The binder, an antibody Fv, covers a mostly helical surface of the TnsA endonuclease C-terminal domain-containing protein from Bacillales, where charged side chains mingle with hydrophobic ones and loops border the helices. All structures and binding outcomes here are computed, not measured.

Target: MTELEIPKTLTRNISYIHDYYDIQQYDAFQNINSQTIEDLALELLKRVIDKDRSIREITSLFDKEVHLPFGSGMTLFYHLLAQNIIQIDMLKPLNVEETMVIQTL

Starting design: VH: QVQLQQSGAELMKPGASVKISCKATGYTSHVLVIEWVKQRPGHGLEWIGEIGPALGKTNYNEKFKGKATFTADTSSNTAYMQLSSLTSEDSAVYYCARLVRYYGDGKDYWGQGTSVTVSS VL: DIKMTQSPSSMYASLGERVTITCKASQDIDDDLSWFQQKPGKSPKTLIYRADNLADGVPSRFSGSGSGQDYSLTISSLEYEDMGIYYCLQYEDTPWTFGSGTKLEIK

Folding the sequences together gives this model.
């Protein structure tokens, strides 16, 4: 039972994150050049590492501070995951409402 | 570190326009929002508005719509404020700033200020 | 527009004295408030952000407190370098608005 549940969680997480590999398919990022997207990603990265706050909270405040539409920071967080710039435990459900253990390579 | 360098003092005639620059230097900071602030003697500090360089999004204090226009050049990491139809009420020191509000490296940065004097 | 009522407009205090400056917002600003210090001929400097977070490099004698509509800046033990004008700023809603300032002078 548990072994079958782990593959489903892993598969669901991979499938979900995969949609964020091409970040420019999302409206907020269609008209932003790749260098600016990279710089936004670096700013978000500084905020998500070593924080005792939920990803939802961090990304929501990020959007307000840099003038992005609501949800842009969350999209960028998943993009960081899809690009393997940050890593999480893919065997657990993604829970952005709680603190997450986030690692960098 | 981010440093904000503003253009120099301006002596202007009524009815003219002036364009103030604010060049950000330092680490990867060109995506942070730039605030513009006016300070007249005896009137304290007044928020003019802001520009977010990532989308070029501007927010103006309604009091300054038609007076101030913000632009940014991301390639030079420079923000601009143009003041039009100058009057004596526009004589002030103008600041640009990047302010810590929630997160980041815990620091804010203010430009050194640009004095605009509108002669009679 | 959210009005910021700052008190007092000016004050004199002695070295080592505890100093408190207040700002009252015309509505709840959800802790979206900063405190700034401005010395003569200088740009403003952020002391406190998000009501009670000490900005990097600011001495620990400065602290912020409050919630909702009522906010305070406290200097626990006044030093000569603390002379200047202090401003609050709300950034919960546009237009952002400053308090009118408090001039702090040392006796």
């Amino acid at each position: 039972m548990t072994e079958l549940e782990i593959p489903k969680t892993l598969t669901r997480n991979i499938s979900y994150i995969h949609d964020y590999y091409d970040i420019q398919q999302y409206d907020a990022f269609q008209n932003i050049n790749s260098q600016t997207i990279e710089d936004l990603a670096l700013e978000l990265l500084k905020r998500v590492i070593d924080k005792d706050r939920s990803i939802r909270e961090i990304t929501s405040l990020f959007d307000k501070e840099v003038h992005l539409p609501f949800g842009s920071g969350m999209t960028l967080f998943y993009h960081l995951l899809a690009q393997n710039i940050i890593q999480i435990d893919m065997l657990k459900p993604l829970n952005v409402e709680e603190t997450m253990v986030i690692q960098t390579l | 570190q981010v440093q904000l360098q503003q253009s120099g003092a301006e002596l202007m005639k009524p009815g003219a326009s002036v364009k103030i620059s604010c060049k950000a230097t330092g680490y990867t900071s060109h995506v942070l929002v730039i605030e513009w602030v006016k300070q007249r003697p005896g009137h304290g500090l007044e928020w003019i508005g802001e520009i977010g360089p990532a989308l070029g999004k501007t927010n103006y204090n309604e009091k300054f719509k038609g007076k101030a226009t913000f632009t940014a050049d991301t390639s030079s990491n420079t923000a601009y404020m143009q003041l039009s139809s100058l009057t004596s009420e526009d004589s002030a020191v103008y600041y640009c700033a990047r302010l810590v509000r929630y997160y980041g490296d815990g620091k804010d940065y203010w430009g050194q200020g640009t004095s605009v004097t509108v002669s009679s | 527009d959210i009005k910021m009522t700052q008190s007092p407009s000016s004050m004199y205090a002695s070295l080592g004295e505890r100093v408190t400056i207040t700002c009252k917002a015309s509505q709840d600003i959800d802790d979206d408030l900063s405190w700034f210090q401005q010395k003569p001929g200088k740009s403003p400097k952020t002391l406190i952000y998000r009501a009670d977070n000490l900005a990097d490099g600011v001495p620990s004698r400065f602290s912020g407190s409050g919630s909702g509509q009522d906010y305070s800046l406290t200097i626990s033990s006044l030093e000569y370098e603390d002379m200047g004008i202090y401003y609050c700023l709300q950034y919960e809603d546009t237009p952002w608005t400053f308090g009118s300032g408090t001039k702090l002078e040392i006796k």

Numbering is sequential along each chain. The starting design, the first running best, binds in the model through its heavy-chain loops: CDR-H1 lies on target D39, L40 and E43, CDR-H2 gathers around target H67, and CDR-H3 reaches target R47, R53, L61 and E65.

## Trial 1: heavy-chain 100

Heavy-chain V100A leaves predicted binding about flat against the running best. The CDR-H3 valine only grazes target E65, and alanine makes no steady contact, so the shorter side chain probably gives up little. Valine stays.

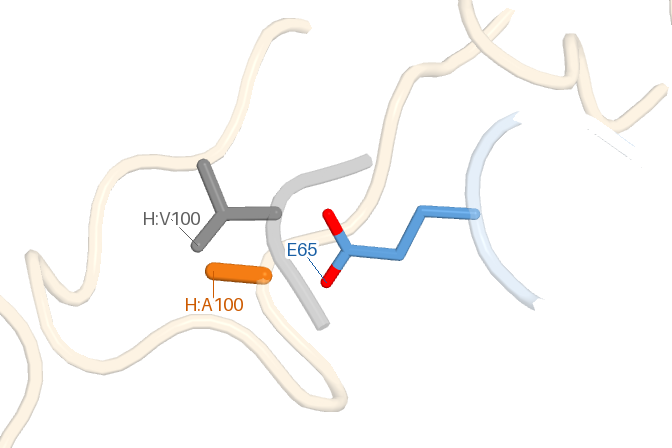
Heavy-chain V100A near target E65, with the old side chain gray, the new one orange and target residues blue. Dashes in these pictures mark polar contacts in a single prediction; only those that persist from model to model count as bonds in the text.

## Trial 2: heavy-chain 28 and light-chain 32

Heavy-chain T28R with light-chain D32V seems inconsequential for predicted binding. In CDR-H1, a threonine that skims target D39, L42, E43 and K46 becomes an arginine close to the like charge of K46. Neither residue at light-chain 32 touches the target steadily. Heavy-chain L32 and Y103 gain contacts with target E65, perhaps offsetting the repulsion. Neither change is kept.

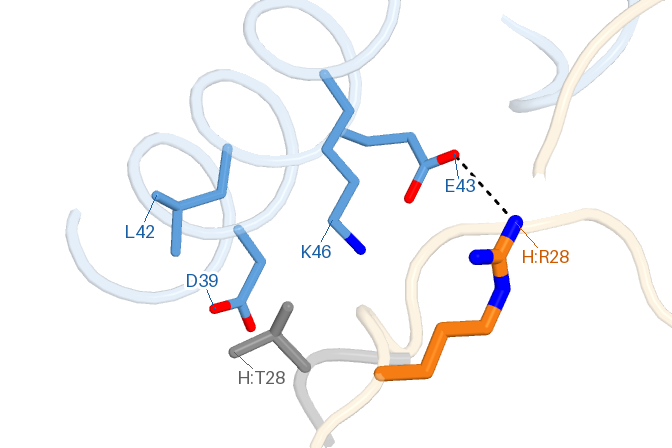
Heavy-chain T28R with target D39, L42, E43 and K46.

## Trial 3: heavy-chain 31

Heavy-chain V31H gives a far worse predicted binder. The CDR-H1 valine rests against target D39 and L40; with histidine, the complex can no longer be modelled with confidence. A larger, polar ring probably fits poorly where a compact aliphatic group meets the helix. Valine stays.

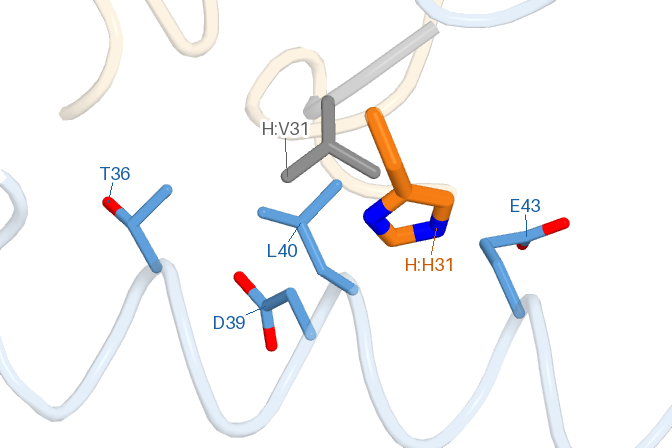
Heavy-chain V31H with target T36, D39, L40 and E43.

## Trial 4: heavy-chain 104 and light-chain 50

Relative to the running best, heavy-chain G104R with light-chain R50L is predicted to strongly disfavor complex formation. The original glycine and arginine lightly touch target R47 and L61, respectively, and the variant has no reliable pose. An arginine in CDR-H3 could be repelled by target R47 and R53, but the two changes cannot be separated. Both are dropped.

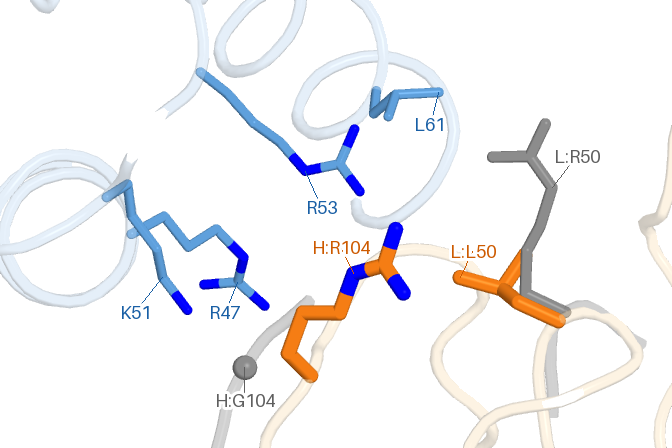
Heavy-chain G104R and light-chain R50L laid onto the earlier pose, with target R47, K51, R53 and L61.

## Trial 5: heavy-chain 54

With heavy-chain A54M, predicted binding stays roughly level. Alanine has only glancing contacts, whereas methionine lies against target T36, L40, V66 and L68, and CDR-H3 gains polar contacts with target K46 and E57. However, heavy-chain L55 loses target I32 and L68, and heavy-chain G52 loses its backbone hydrogen bond to target H67. The added bulk appears to trade one set of contacts for another, and is not kept.

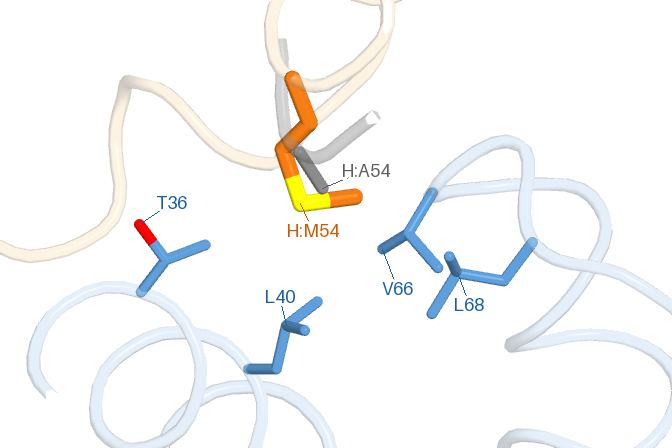
Heavy-chain A54M with target T36, L40, V66 and L68.

## Trial 6: heavy-chain 52 and 54

Heavy-chain G52Q with A54L seems highly unfavorable to predicted binding. The glycine's backbone bond to target H67 and the alanine's light contacts give way to a complex that cannot be confidently placed. Since methionine is tolerated at 54, crowding by glutamine is a reasonable suspicion, though neither change is tested alone. Both are dropped.

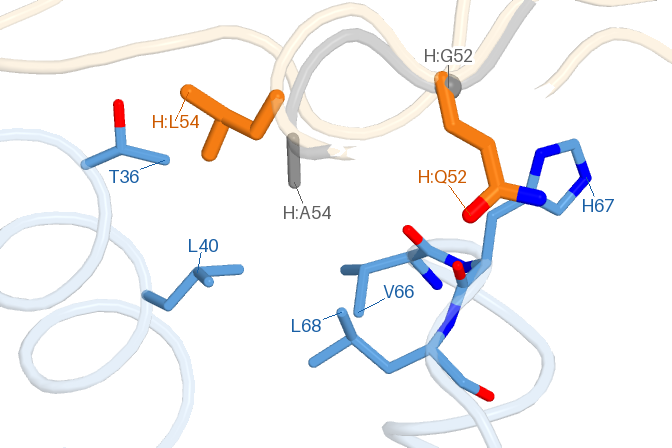
Heavy-chain G52Q and A54L laid onto the earlier pose, with target T36, L40, V66, H67 and L68.

## Trial 7: heavy-chain 57

Heavy-chain K57Q brings no real change in predicted binding. The CDR-H2 lysine leans on target H67, while the glutamine hydrogen-bonds to that residue through its own backbone. The positive charge therefore seems dispensable in this design. Lysine stays.

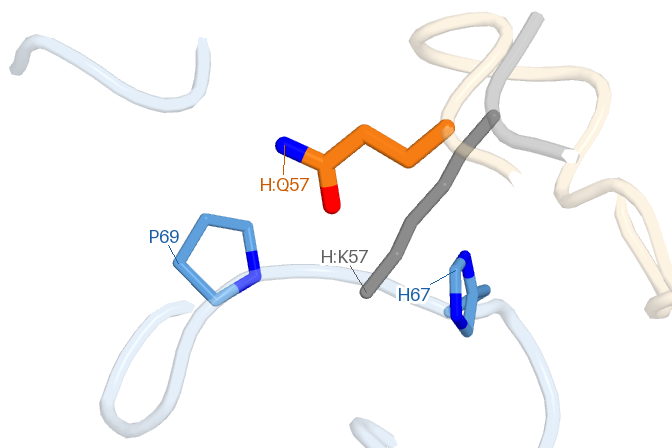
Heavy-chain K57Q with target H67 and P69.

## Trial 8: heavy-chain 55

Heavy-chain L55Y is predicted to disfavor complex formation relative to the running best. Tyrosine covers the same hydrophobic pair as leucine, target I32 and L68, but heavy-chain G52 loses its backbone bond to target H67. The ring may nudge CDR-H2 out of place without finding anything new to hold. Leucine stays.

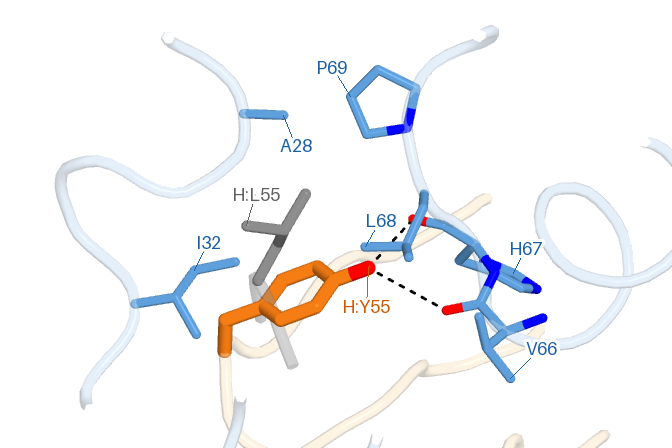
Heavy-chain L55Y with target A28, I32, V66, H67, L68 and P69.

## Trial 9: heavy-chain 27 and 52

Heavy-chain Y27V with G52I takes predicted binding down. Position 27 has no steady target contact either way, while isoleucine replaces the glycine's hydrogen bond to target H67 with packing. Heavy-chain K57 gains a bond to the H67 backbone, and light-chain D32 pairs with target K64. But heavy-chain H30 lets go of target D39, heavy-chain V33 leaves target V66, and heavy-chain R98 nears the like charge of target R47. Either change could be responsible, and neither is kept.

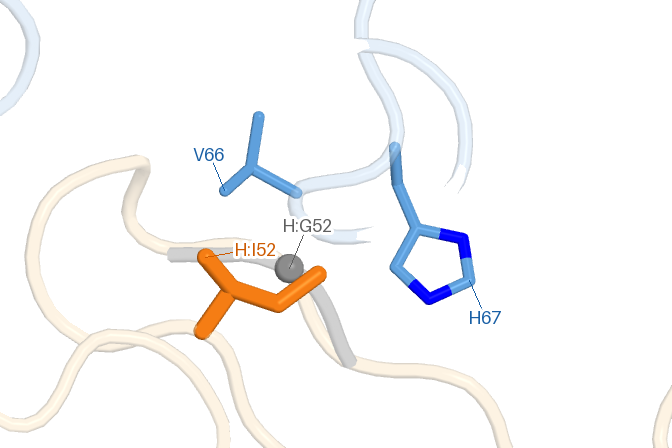
Heavy-chain G52I with target V66 and H67.

## Trial 10: heavy-chain 52

Heavy-chain G52R, placed in the running best, seems very unfavorable to predicted binding. Where glycine bonds to target H67 through its backbone, arginine leaves no dependable pose. A long, charged side chain probably cannot be accommodated so close to the target's loop. Glycine stays.

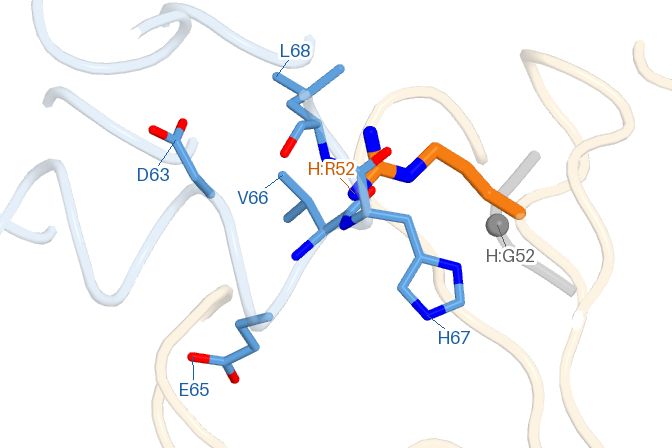
Heavy-chain G52R laid onto the earlier pose, with target D63, E65, V66, H67 and L68.

## Trial 11: heavy-chain 30

Heavy-chain H30T gives about the same predicted binding. Histidine both hydrogen-bonds to target D39 and rests against it; threonine keeps only the bond. A small hydroxyl donor seems enough for this carboxylate, but the change is not carried forward.

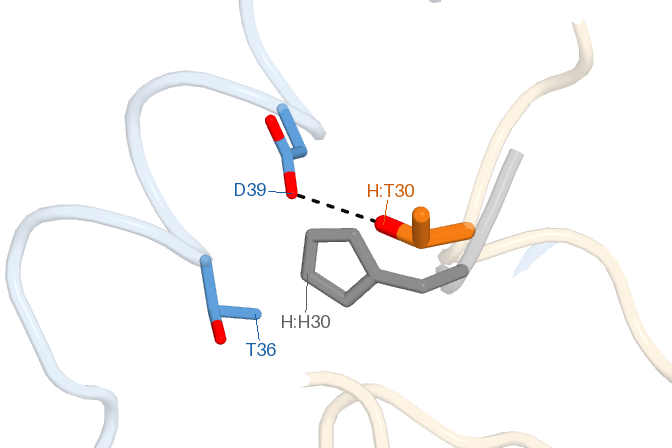
Heavy-chain H30T with target T36 and D39.

## Trial 12: heavy-chain 52

Relative to the running best, heavy-chain G52N is predicted to favor complex formation. The glycine's bond to target H67 is replaced by one from asparagine to the backbone of target V66. Heavy-chain K57 gains a bond to the H67 backbone and light-chain D32 a salt bridge with target K64, while heavy-chain H30 stops packing against target D39.

Those two gains also appear in the weaker trial 9 variant, so the asparagine's own bond is the likelier explanation. Its short amide may fit where glutamine and arginine are too long, and it offers a donor that isoleucine lacks. This becomes the running best.

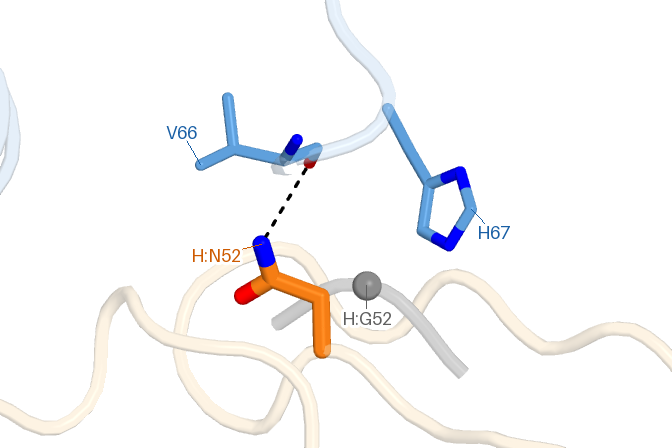
Heavy-chain G52N with target V66 and H67.

## Trial 13: heavy-chain 30 and 54

Heavy-chain H30S with A54G moves predicted binding up. In the running best, the histidine now only brushes target T36 and D39, and the alanine brushes T36. Serine restores a hydrogen bond to D39, glycine bonds to T36 through its backbone, and heavy-chain V31 gains contact with target E43. Smaller residues may let both loops settle closer to the helix, though the credit cannot be divided. Both are carried forward.

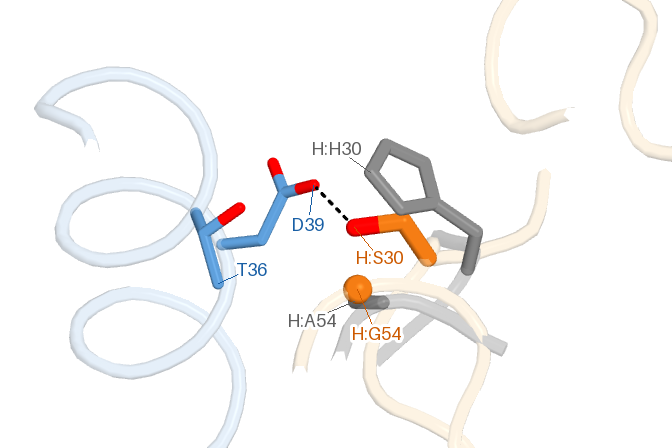
Heavy-chain H30S and A54G with target T36 and D39.

## Trial 14: heavy-chain 104

Heavy-chain G104D seems favorable to predicted binding. Glycine merely grazes target R47, whereas aspartate forms a salt bridge with target R53, despite the like charge of target D50 nearby. Heavy-chain Y103 shifts from R53 to a bond with the backbone of target K46, and the backbones of heavy-chain R101 and Y102 bond to target E65. Heavy-chain S29 loses contact with target E43. An acid plausibly suits this largely basic patch, which also fits the result with arginine in trial 4. The change joins the running best.

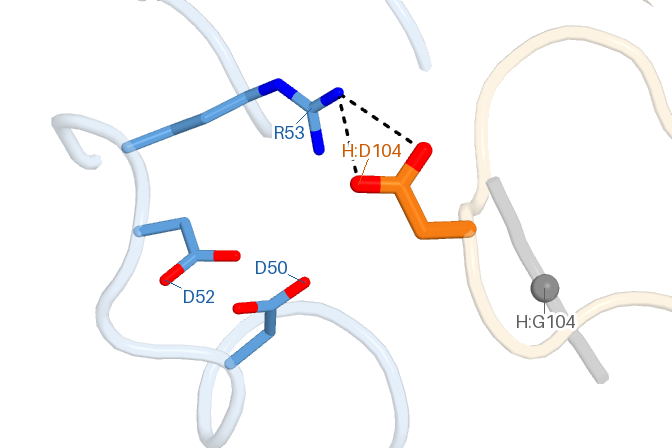
Heavy-chain G104D with target D50, D52 and R53, the old binder laid onto the new pose.

## Trial 15: heavy-chain 103

Heavy-chain Y103G gives a worse predicted binder. Tyrosine lies along target K46 and R47 and bonds to the K46 backbone; glycine hardly reaches R47 and E65. Heavy-chain D104 gains a salt bridge with target K51 and R101 rearranges its bond to target E65, while heavy-chain V33 loses target H67. The new charge pair apparently cannot replace an aromatic ring spread over long basic side chains. Tyrosine stays.

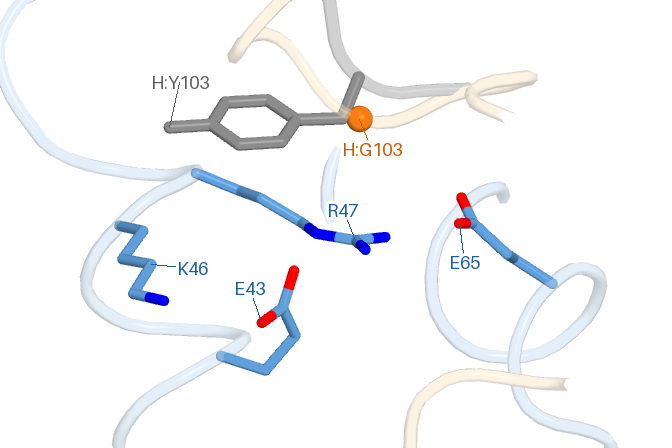
Heavy-chain Y103G with target E43, K46, R47 and E65.

## What the target wants

The overall best is the trial 14 design, carrying heavy-chain H30S, G52N, A54G and G104D. Its modelled interface is confident, and its predicted binding is far better than the starting design's.

Final design: VH: QVQLQQSGAELMKPGASVKISCKATGYTSSVLVIEWVKQRPGHGLEWIGEINPGLGKTNYNEKFKGKATFTADTSSNTAYMQLSSLTSEDSAVYYCARLVRYYDDGKDYWGQGTSVTVSS VL: DIKMTQSPSSMYASLGERVTITCKASQDIDDDLSWFQQKPGKSPKTLIYRADNLADGVPSRFSGSGSGQDYSLTISSLEYEDMGIYYCLQYEDTPWTFGSGTKLEIK

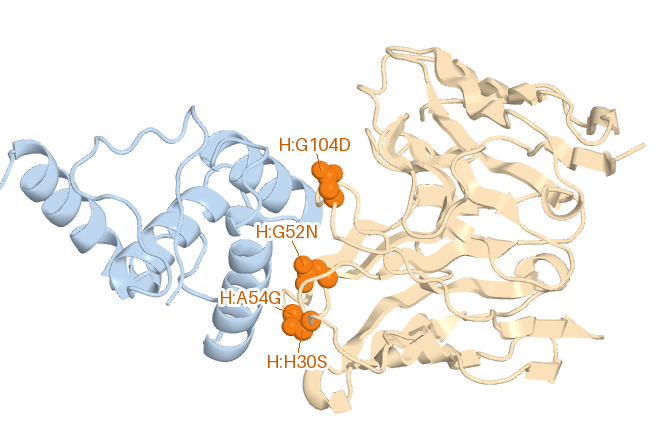
The whole final complex, target pale blue and binder pale orange, with side chains that differ from the start as orange spheres.

Along the target helix bearing T36, D39 and L40, the predictions favor compact residues: a small hydrogen-bond donor at heavy-chain 30, valine at 31 and, alongside serine at 30, glycine at 54. Around target V66 and H67, they favor a short amide at heavy-chain 52, with E50 and K57 supplying further hydrogen bonds and leucine at 55 covering target I32 and L68.

In CDR-H3, they favor tyrosine at heavy-chain 103 over target K46 and R47, and an acid at 104 facing target R53. Heavy-chain Y102 covers target L61, K64 and E65, while light-chain D32 and E92 pair with K64, although their contributions are not isolated.

The predictions argue against rings at heavy-chain 31 and 55, long side chains at 52 and removing the side chain at 103. Less certainly, because those changes came in pairs, they also argue against a branched hydrophobic residue at 52 and a positive charge at 104.